Side-chain preferences of a minibinder against a Ferrimonas heme NO-binding domain protein

A phenylalanine set among aspartates and glutamates is the most distinctive residue of this site on the heme NO-binding domain-containing protein from Ferrimonas. The site comprises an acidic helical surface and a neighbouring loop.

The target sequence is: MQGIIFTEFLDLVDTAFGPEVTEALFDEVELPSGGSYTRVGNYDHEEIVSLVVALSDKVKTPVPELLYTYGYHLFPKLMDHYSGRMSGCKSCFEFLYAVENEIHTHVKKIHADAEVPTFEFPQNSAEVMEVIYNSPRGLADVAHGLIARCADHYNESLGIKMTDLSGDNKTRVSFLLTHQSA

The starting minibinder, of 73 residues, is: GKIEEIIETLEKLIRNQPEVKREAEETLKYVKENRNPTRSNLEKMWRMMKAISEERYNRDVYKIKKLLHELLQ

A model of the two together, with the target as the first chain:
């Protein structure tokens, strides 16, 4: 998992809840990295899961809601980070279609052992897009927040229907995106 | 006090974290020049630390941010 995921998550916790909450998370959670993250580093996804679970208990907010909120705030940071590859996109659908080829492929080239999700597009029309999110890590709620913020970035009103295709593990999830106006 | 702790922790970052050394040195210089900081000085220190935390996050980084947050209260 890219280090930017960790540095941006911890910065959001500092801003939203204060550095005292961040200190408490590091005191309560055993982290193989020692809680030290670089933006360009690569780390075990279990560390973000452990941090989010501890945060959920500390602030009394369910894990799916925290992951969604984090994804929602992460989008502009990723947009800035990948702006050279993604600045030509003119819609949320165009952006999401490009993510697989421009961002996920690029991350794998930099970190050959990087674990990034893959996207499939069984439906891709002007009015409807279906995005199948695949990841062994089950962090689809982050993808949900990212998609929601992507729609807002392009000033688009999208209905987003999330369906877990993997039972209860959220490792294969359908996002059905529908424009709210004809 | 808290400013001296910030200075000591910034010195630790400079020794141990080469990827943020330049930014941490700039921050240290600013803190040393403003040992009795105004609120405006503290807000700039916070922005400098936020830029560092976007590149590297660890226990020393959040310690400095915690001390600044307490001074801004």
């Amino acid at each position: 998992m890219q280090g930017i995921i960790f540095t941006e998550f911890l910065d959001l916790v500092d801003t939203a809840f204060g550095p005292e909450v961040t200190e408490a998370l590091f005191d309560e959670v055993e982290l193989p990295s020692g809680g030290s993250y670089t933006r360009v580093g690569n780390y075990d996804h279990e560390e973000i899961v452990s941090l989010v679970v501890a945060l959920s208990d500390k602030v009394k907010t369910p894990v799916p809601e925290l992951l969604y909120t984090y994804g929602y705030h992460l989008f502009p940071k990723l947009m800035d980070h990948y702006s050279g590859r993604m600045s030509g996109c003119k819609s949320c659908f165009e952006f999401l279609y490009a993510v697989e080829n421009e961002i996920h492929t690029h991350v794998k080239k930099i970190h050959a052992d990087a674990e990034v999700p893959t996207f499939e597009f069984p439906q891709n029309s002007a009015e409807v897009m279906e995005v199948i999110y695949n990841s062994p890590r089950g962090l689809a709620d982050v993808a949900h927040g990212l998609i929601a913020r992507c729609a807002d970035h392009y000033n688009e009103s999208l209905g987003i229907k999330m369906t877990d295709l993997s039972g209860d593990n959220k490792t294969r999830v359908s996002f059905l995106l529908t424009h709210q106006s004809a | 006090g808290k400013i001296e702790e910030i200075i000591e922790t910034l010195e630790k970052l400079i020794r141990n974290q080469p990827e943020v050394k330049r930014e941490a040195e700039e921050t240290l210089k600013y803190v040393k020049e403003n040992r009795n900081p105004t609120r405006s000085n503290l807000e700039k220190m916070w922005r400098m630390m936020k830029a560092i935390s976007e590149e590297r996050y660890n226990r020393d980084v959040y310690k400095i941010k915690k001390l600044l947050h307490e001074l801004l209260q």

All structures here, and every gain or loss in binding, are computed predictions with no measurement behind them. The binder engages the target through its third and fourth helices and the loop between them, from which Tyr57 reaches the phenylalanine, target Phe26. Each design is made from and compared with the baseline, the best sequence up to that point.

(1) The replacement p.Trp46Leu weakens predicted binding and is not kept. In the baseline, this third-helix tryptophan rests against target Pro19, and the smaller leucine may cover the proline ring less well. The variant cannot be placed reliably on the target, so its contacts are unknown.

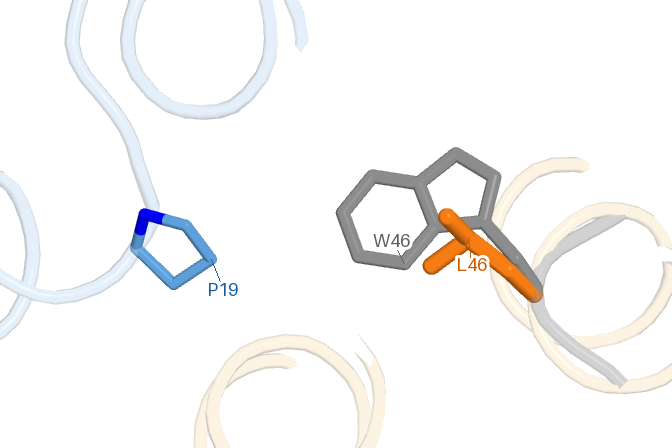
The p.Trp46Leu variant is overlaid on the baseline pose near target Pro19, with the old side chain gray, the new one orange and target residues blue. These views use one predicted model apiece and draw its polar contacts as dashes; the text counts only contacts that most of the models share.

(2) The design p.Lys50Met/p.Asn58Asp/p.His69Arg is a poorer predicted binder and is set aside. Originally, Lys50 forms a salt bridge with target Asp11, Asn58 lies against target Ser36, and His69 touches target Pro19 while hydrogen-bonding to target Glu20. No dependable pose emerges, and the loss cannot be assigned to one replacement.

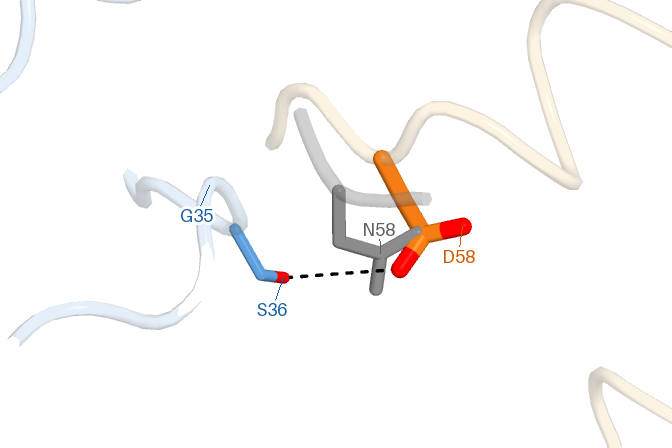
The replacement p.Asn58Asp is shown beside target Gly35 and Ser36.

(3) With p.Lys65Glu, affinity is expected to fall, so the baseline stands. Lys65, in the fourth helix, pairs with target Asp11 and Asp14. Although the variant's placement is uncertain, a carboxylate here would probably turn that attraction into repulsion.

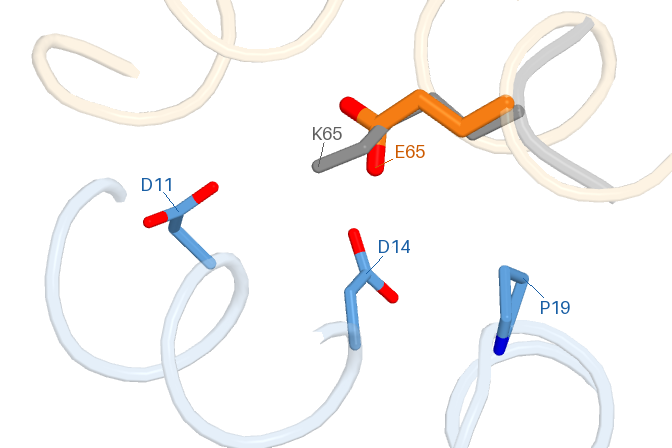
The p.Lys65Glu variant is overlaid on the baseline pose with target Asp11, Asp14 and Pro19.

(4) The combination p.Tyr57Ser/p.Tyr62Asn/p.Lys66Arg leaves predicted binding about the same and is not adopted. Ser57 keeps the backbone hydrogen bond to target Tyr37 but loses the tyrosine's packing and its bond to target Asp14. Asn62 stays against target Glu23 and Phe26, adding contact with target Thr22 and a hydrogen bond to the backbone of target Pro19. Arg66 preserves the salt bridge to target Glu23. Gains and losses may be cancelling.

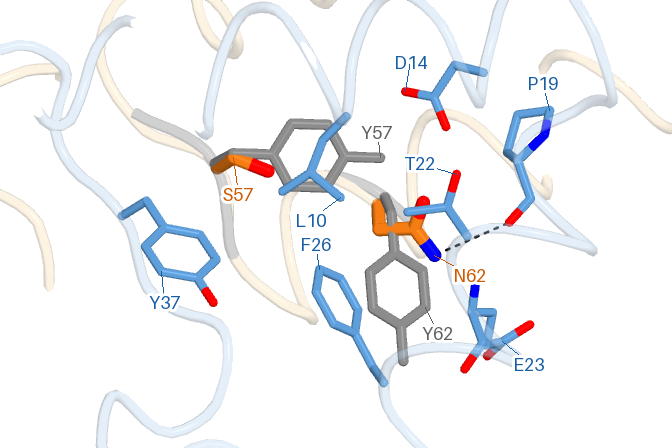
The replacements p.Tyr57Ser/p.Tyr62Asn appear with target Asp14, Pro19, Phe26 and Tyr37.

(5) Predicted binding is weaker for p.Lys50Glu/p.Glu55Gln/p.Tyr57Trp, which is dropped. The complex is too uncertain to reveal new contacts. Glu50 could repel target Asp11, and tryptophan could crowd the tyrosine's place by target Leu10 and Phe26. Neither effect is separable from the change at Glu55, whose backbone pairs with target Arg39.

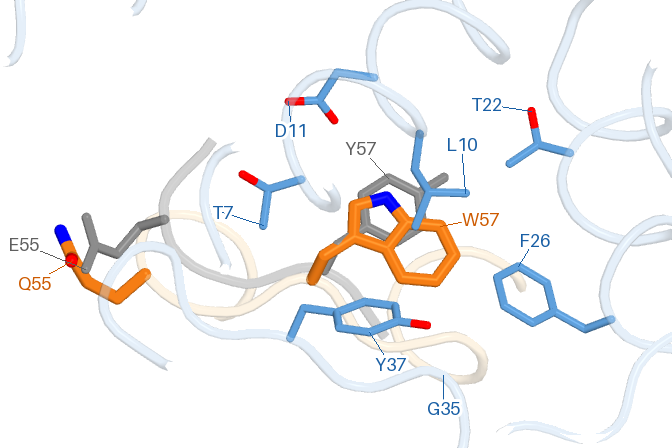
The replacements p.Glu55Gln/p.Tyr57Trp appear with target Leu10, Asp11, Phe26 and Tyr37.

(6) Introducing p.Arg59Trp gives a poorer predicted binder, and arginine stays. The replacement removes the charge that links the start of the fourth helix to target Asp27. This is a plausible cause, though the variant has no trustworthy pose.

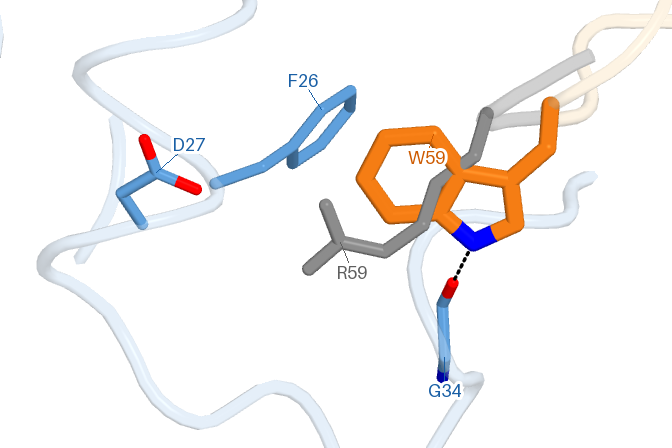
Target Phe26, Asp27 and Gly34 are drawn around p.Arg59Trp.

(7) The replacement p.Arg56Leu is expected to enhance affinity and enters the baseline. In the binder's loop, Arg56 hydrogen-bonds to target Ser36 and lies along target Tyr37 and Thr38, whereas leucine only grazes them. Elsewhere, binder Glu19 meets target Thr38, and binder Glu55 loses its packing against target Arg39. These contacts do not readily explain the gain.

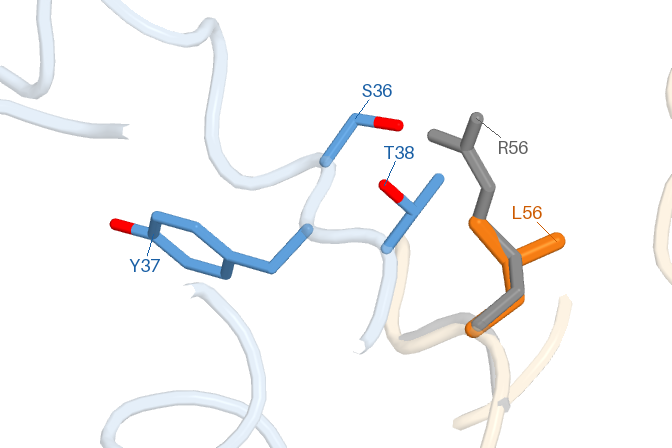
Target Ser36, Tyr37 and Thr38 are drawn around p.Arg56Leu.

(8) For p.Arg22Glu/p.Glu54Pro/p.Leu56Phe, predicted binding is stronger, and all three replacements are carried forward. Phe56 settles against target Tyr37 and Thr38, which leucine scarcely reaches. Pro54 retains backbone hydrogen bonds to target Thr7 and Arg39 and removes a negative charge near target Glu8 and Asp11, at the cost of a salt bridge to target Lys77. Binder position 22, in the second helix, makes no lasting target contact in either form. This design alone cannot apportion the credit.

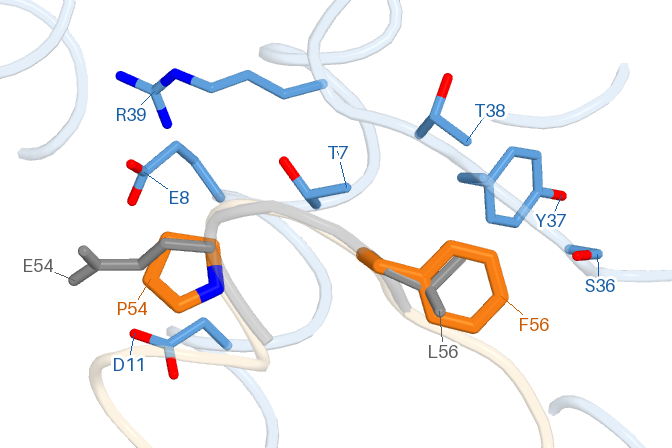
The replacements p.Glu54Pro/p.Leu56Phe appear with target Thr7, Glu8, Asp11 and Ser36 to Arg39.

(9) The reversal p.Phe56Leu weakens predicted binding, so phenylalanine remains. Leucine again merely brushes the target loop, while binder Pro54 loses its bond to target Arg39 and binder Tyr62 its contact with target Thr22. This isolates a contribution from Phe56, probably because its broad ring covers the loop better.

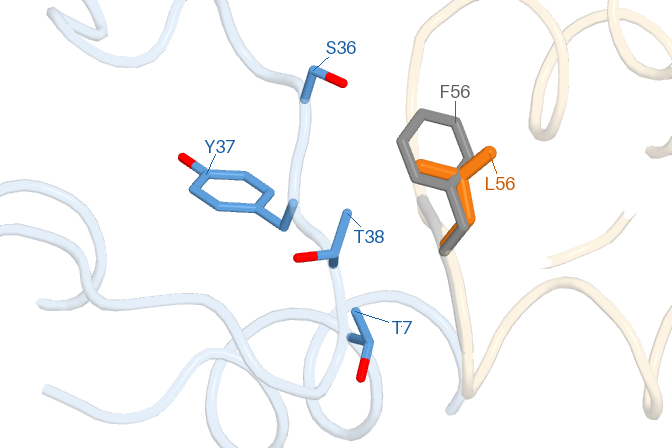
The replacement p.Phe56Leu is shown with target Thr7, Ser36, Tyr37 and Thr38.

(10) The design p.Tyr62Ala is a better predicted binder and becomes the baseline. Despite its size, this fourth-helix alanine still contacts target Thr22, Glu23 and Phe26. Binder Phe56 and Asn58 gain contacts with target Ser36, binder Arg59 gains a salt bridge to target Asp27, and binder Glu70 no longer sits near the like charge of target Glu20. Removing the bulky ring may let the helix and loop seat more comfortably.

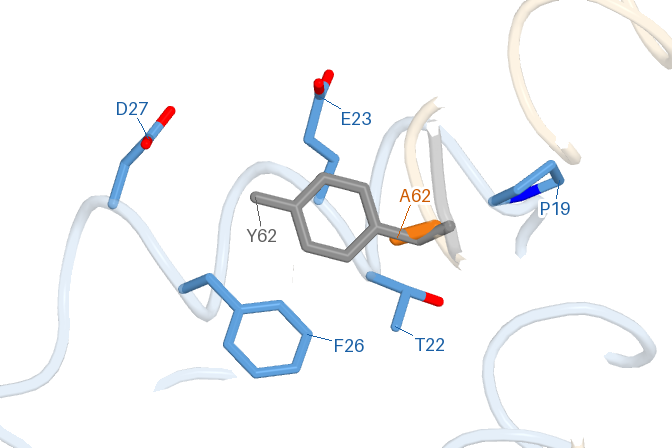
Target Pro19, Thr22, Glu23, Phe26 and Asp27 are drawn around p.Tyr62Ala.

(11) On its own, p.Tyr57Ser is expected to reduce affinity and is rejected. Tyrosine spans target Thr7, Leu10, Asp14, Thr22 and Phe26 and hydrogen-bonds to that aspartate. Serine keeps only the contact with target Leu10 and the backbone bond to target Tyr37, while binder Ser53 and Lys65 lose their bonds to target Asp11. The ring thus seems to anchor the loop, and the accompanying replacements may offset its absence in design 4.

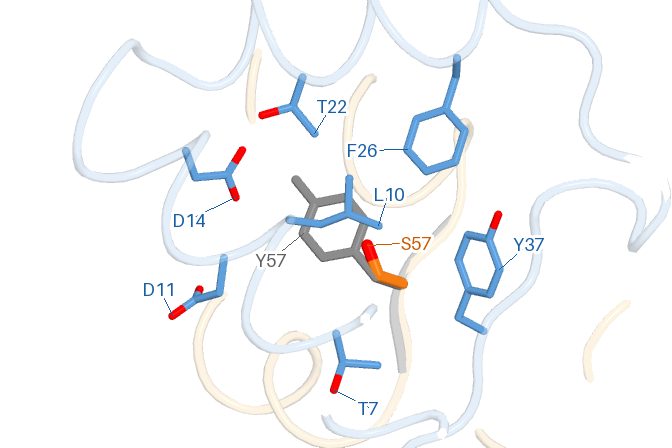
The replacement p.Tyr57Ser is shown with target Leu10, Asp14, Thr22, Phe26 and Tyr37.

(12) The charge reversal p.Glu55Lys yields a poorer predicted binder and is not retained. Both residues make the same backbone hydrogen bond with target Arg39, although binder Asn58 loses its bond to target Ser36. Lysine may be unwelcome beside the positive arginine, however acidic the rest of the site is.

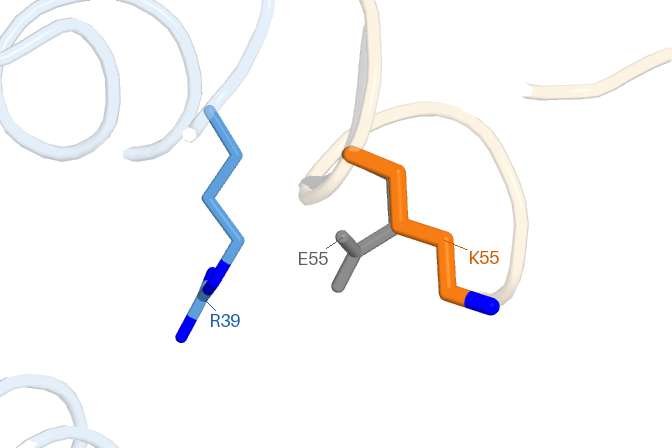
The replacement p.Glu55Lys is shown beside target Arg39.

(13) Predicted binding is essentially unchanged by p.Glu19Thr, and the baseline keeps glutamate. Either side chain at this loop position rests on target Thr38, suggesting that the contact needs no charge. Binder Asn58 again loses its hydrogen bond to target Ser36, here without evident cost.

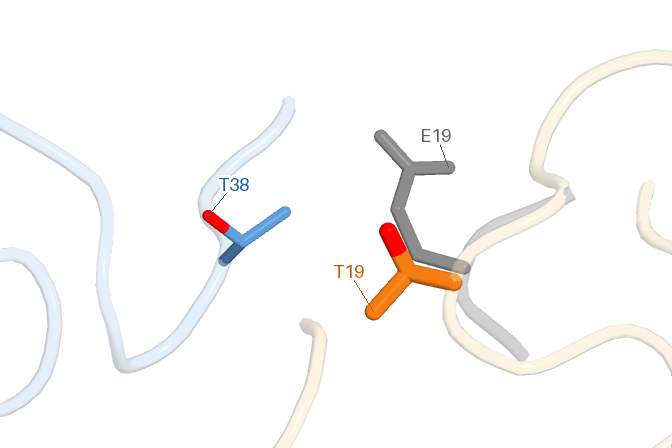
The replacement p.Glu19Thr is shown beside target Thr38.

(14) Applied to the present baseline, p.Arg59Trp makes predicted binding far weaker and is discarded. Arginine lies against target Phe26, hydrogen-bonds to its backbone and forms a salt bridge with target Asp27. Tryptophan touches both residues but makes neither bond. Binder Asn58 also loses its bond to target Ser36, and binder Ala62 its contact with target Thr22. As design 6 also suggests, bulk appears to be no substitute for arginine's polar interactions.

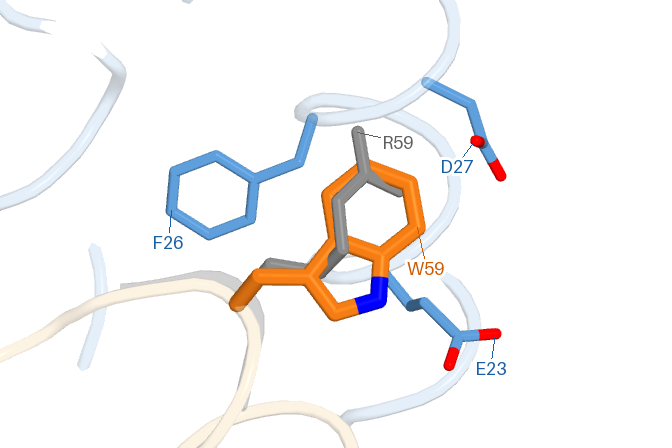
Target Glu23, Phe26 and Asp27 are drawn around p.Arg59Trp.

(15) The design p.Ser53Arg/p.Phe56Leu/p.Lys63Tyr is a much poorer predicted binder and goes no further. In the baseline, Ser53 hydrogen-bonds to target Asp11, Phe56 covers the target loop, and Lys63 hardly reaches target Glu23. Leu56 is unfavorable in design 9, and arginine may be too large for position 53, but without a credible pose the causes remain unresolved.

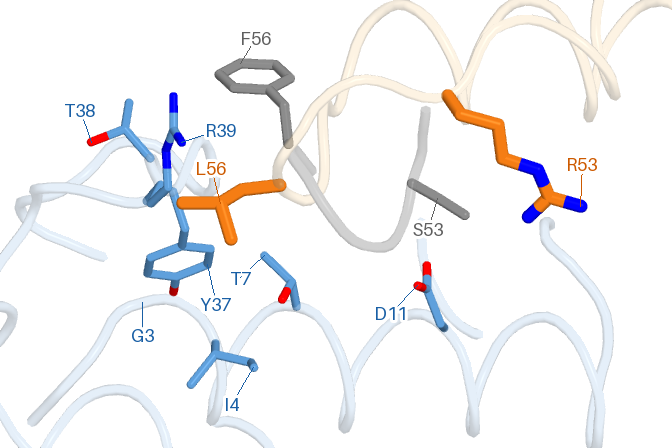
The replacements p.Ser53Arg/p.Phe56Leu appear with target Thr7, Asp11, Tyr37, Thr38 and Arg39.

(16) With p.Lys66Arg, predicted binding is stronger, and the replacement is kept. Both side chains extend from the fourth helix along target Pro19, Glu20 and Glu23, forming a salt bridge with the last. Arginine's broad, flat charged group may suit the carboxylate better, but the unchanged contacts do not establish why.

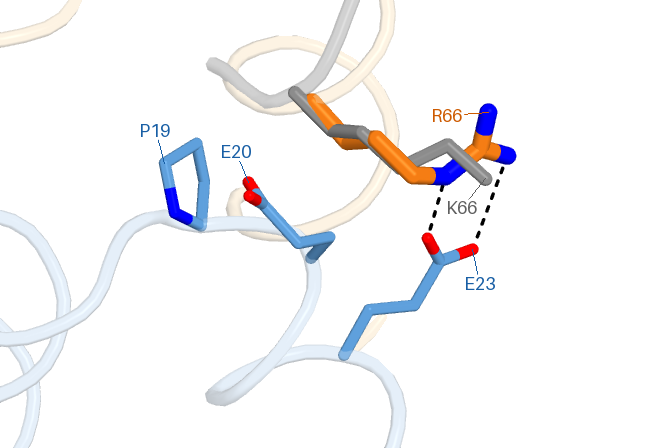
Target Pro19, Glu20 and Glu23 are drawn around p.Lys66Arg.

Design 16 is the best overall, carrying p.Arg22Glu/p.Glu54Pro/p.Arg56Phe/p.Tyr62Ala/p.Lys66Arg. Its interface is modelled with confidence, and its predicted binding is far stronger than that of the start.

Its sequence is: GKIEEIIETLEKLIRNQPEVKEEAEETLKYVKENRNPTRSNLEKMWRMMKAISPEFYNRDVAKIKRLLHELLQ

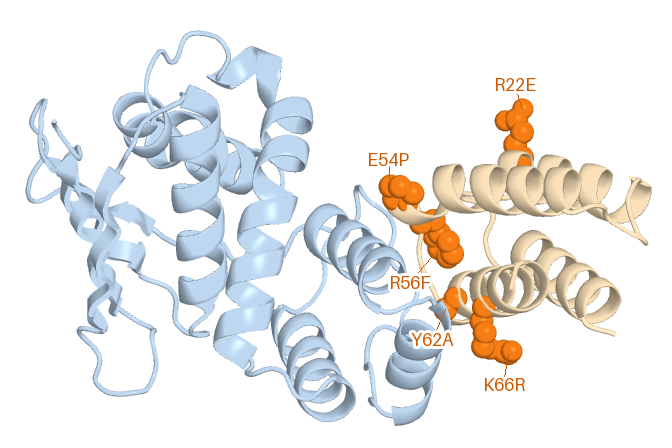
The whole final complex is shown with the target pale blue, the binder pale orange and side chains that differ from the start as orange spheres.

Against this target, the predictions favor aromatic packing flanked by locally matched charges. In the binder's loop, Tyr57 reaches target Leu10, Asp14 and Phe26, and Phe56 covers target Ser36 to Thr38. On the third helix, Trp46 covers target Pro19. The fourth helix does best with a small residue at 62 and positive side chains facing the acids: Arg59 for target Asp27, Lys65 for target Asp11 and Asp14, and Arg66 for target Glu23. Binder Lys50, Ser53, Pro54, Asn58 and His69 supply further polar contacts, though none is varied alone. The predictions disfavor leucine in place of the rings at binder positions 46 and 56, serine alone at 57, tryptophan at 59, and charges matching their target neighbours, as with lysine at 55 or glutamate at 65.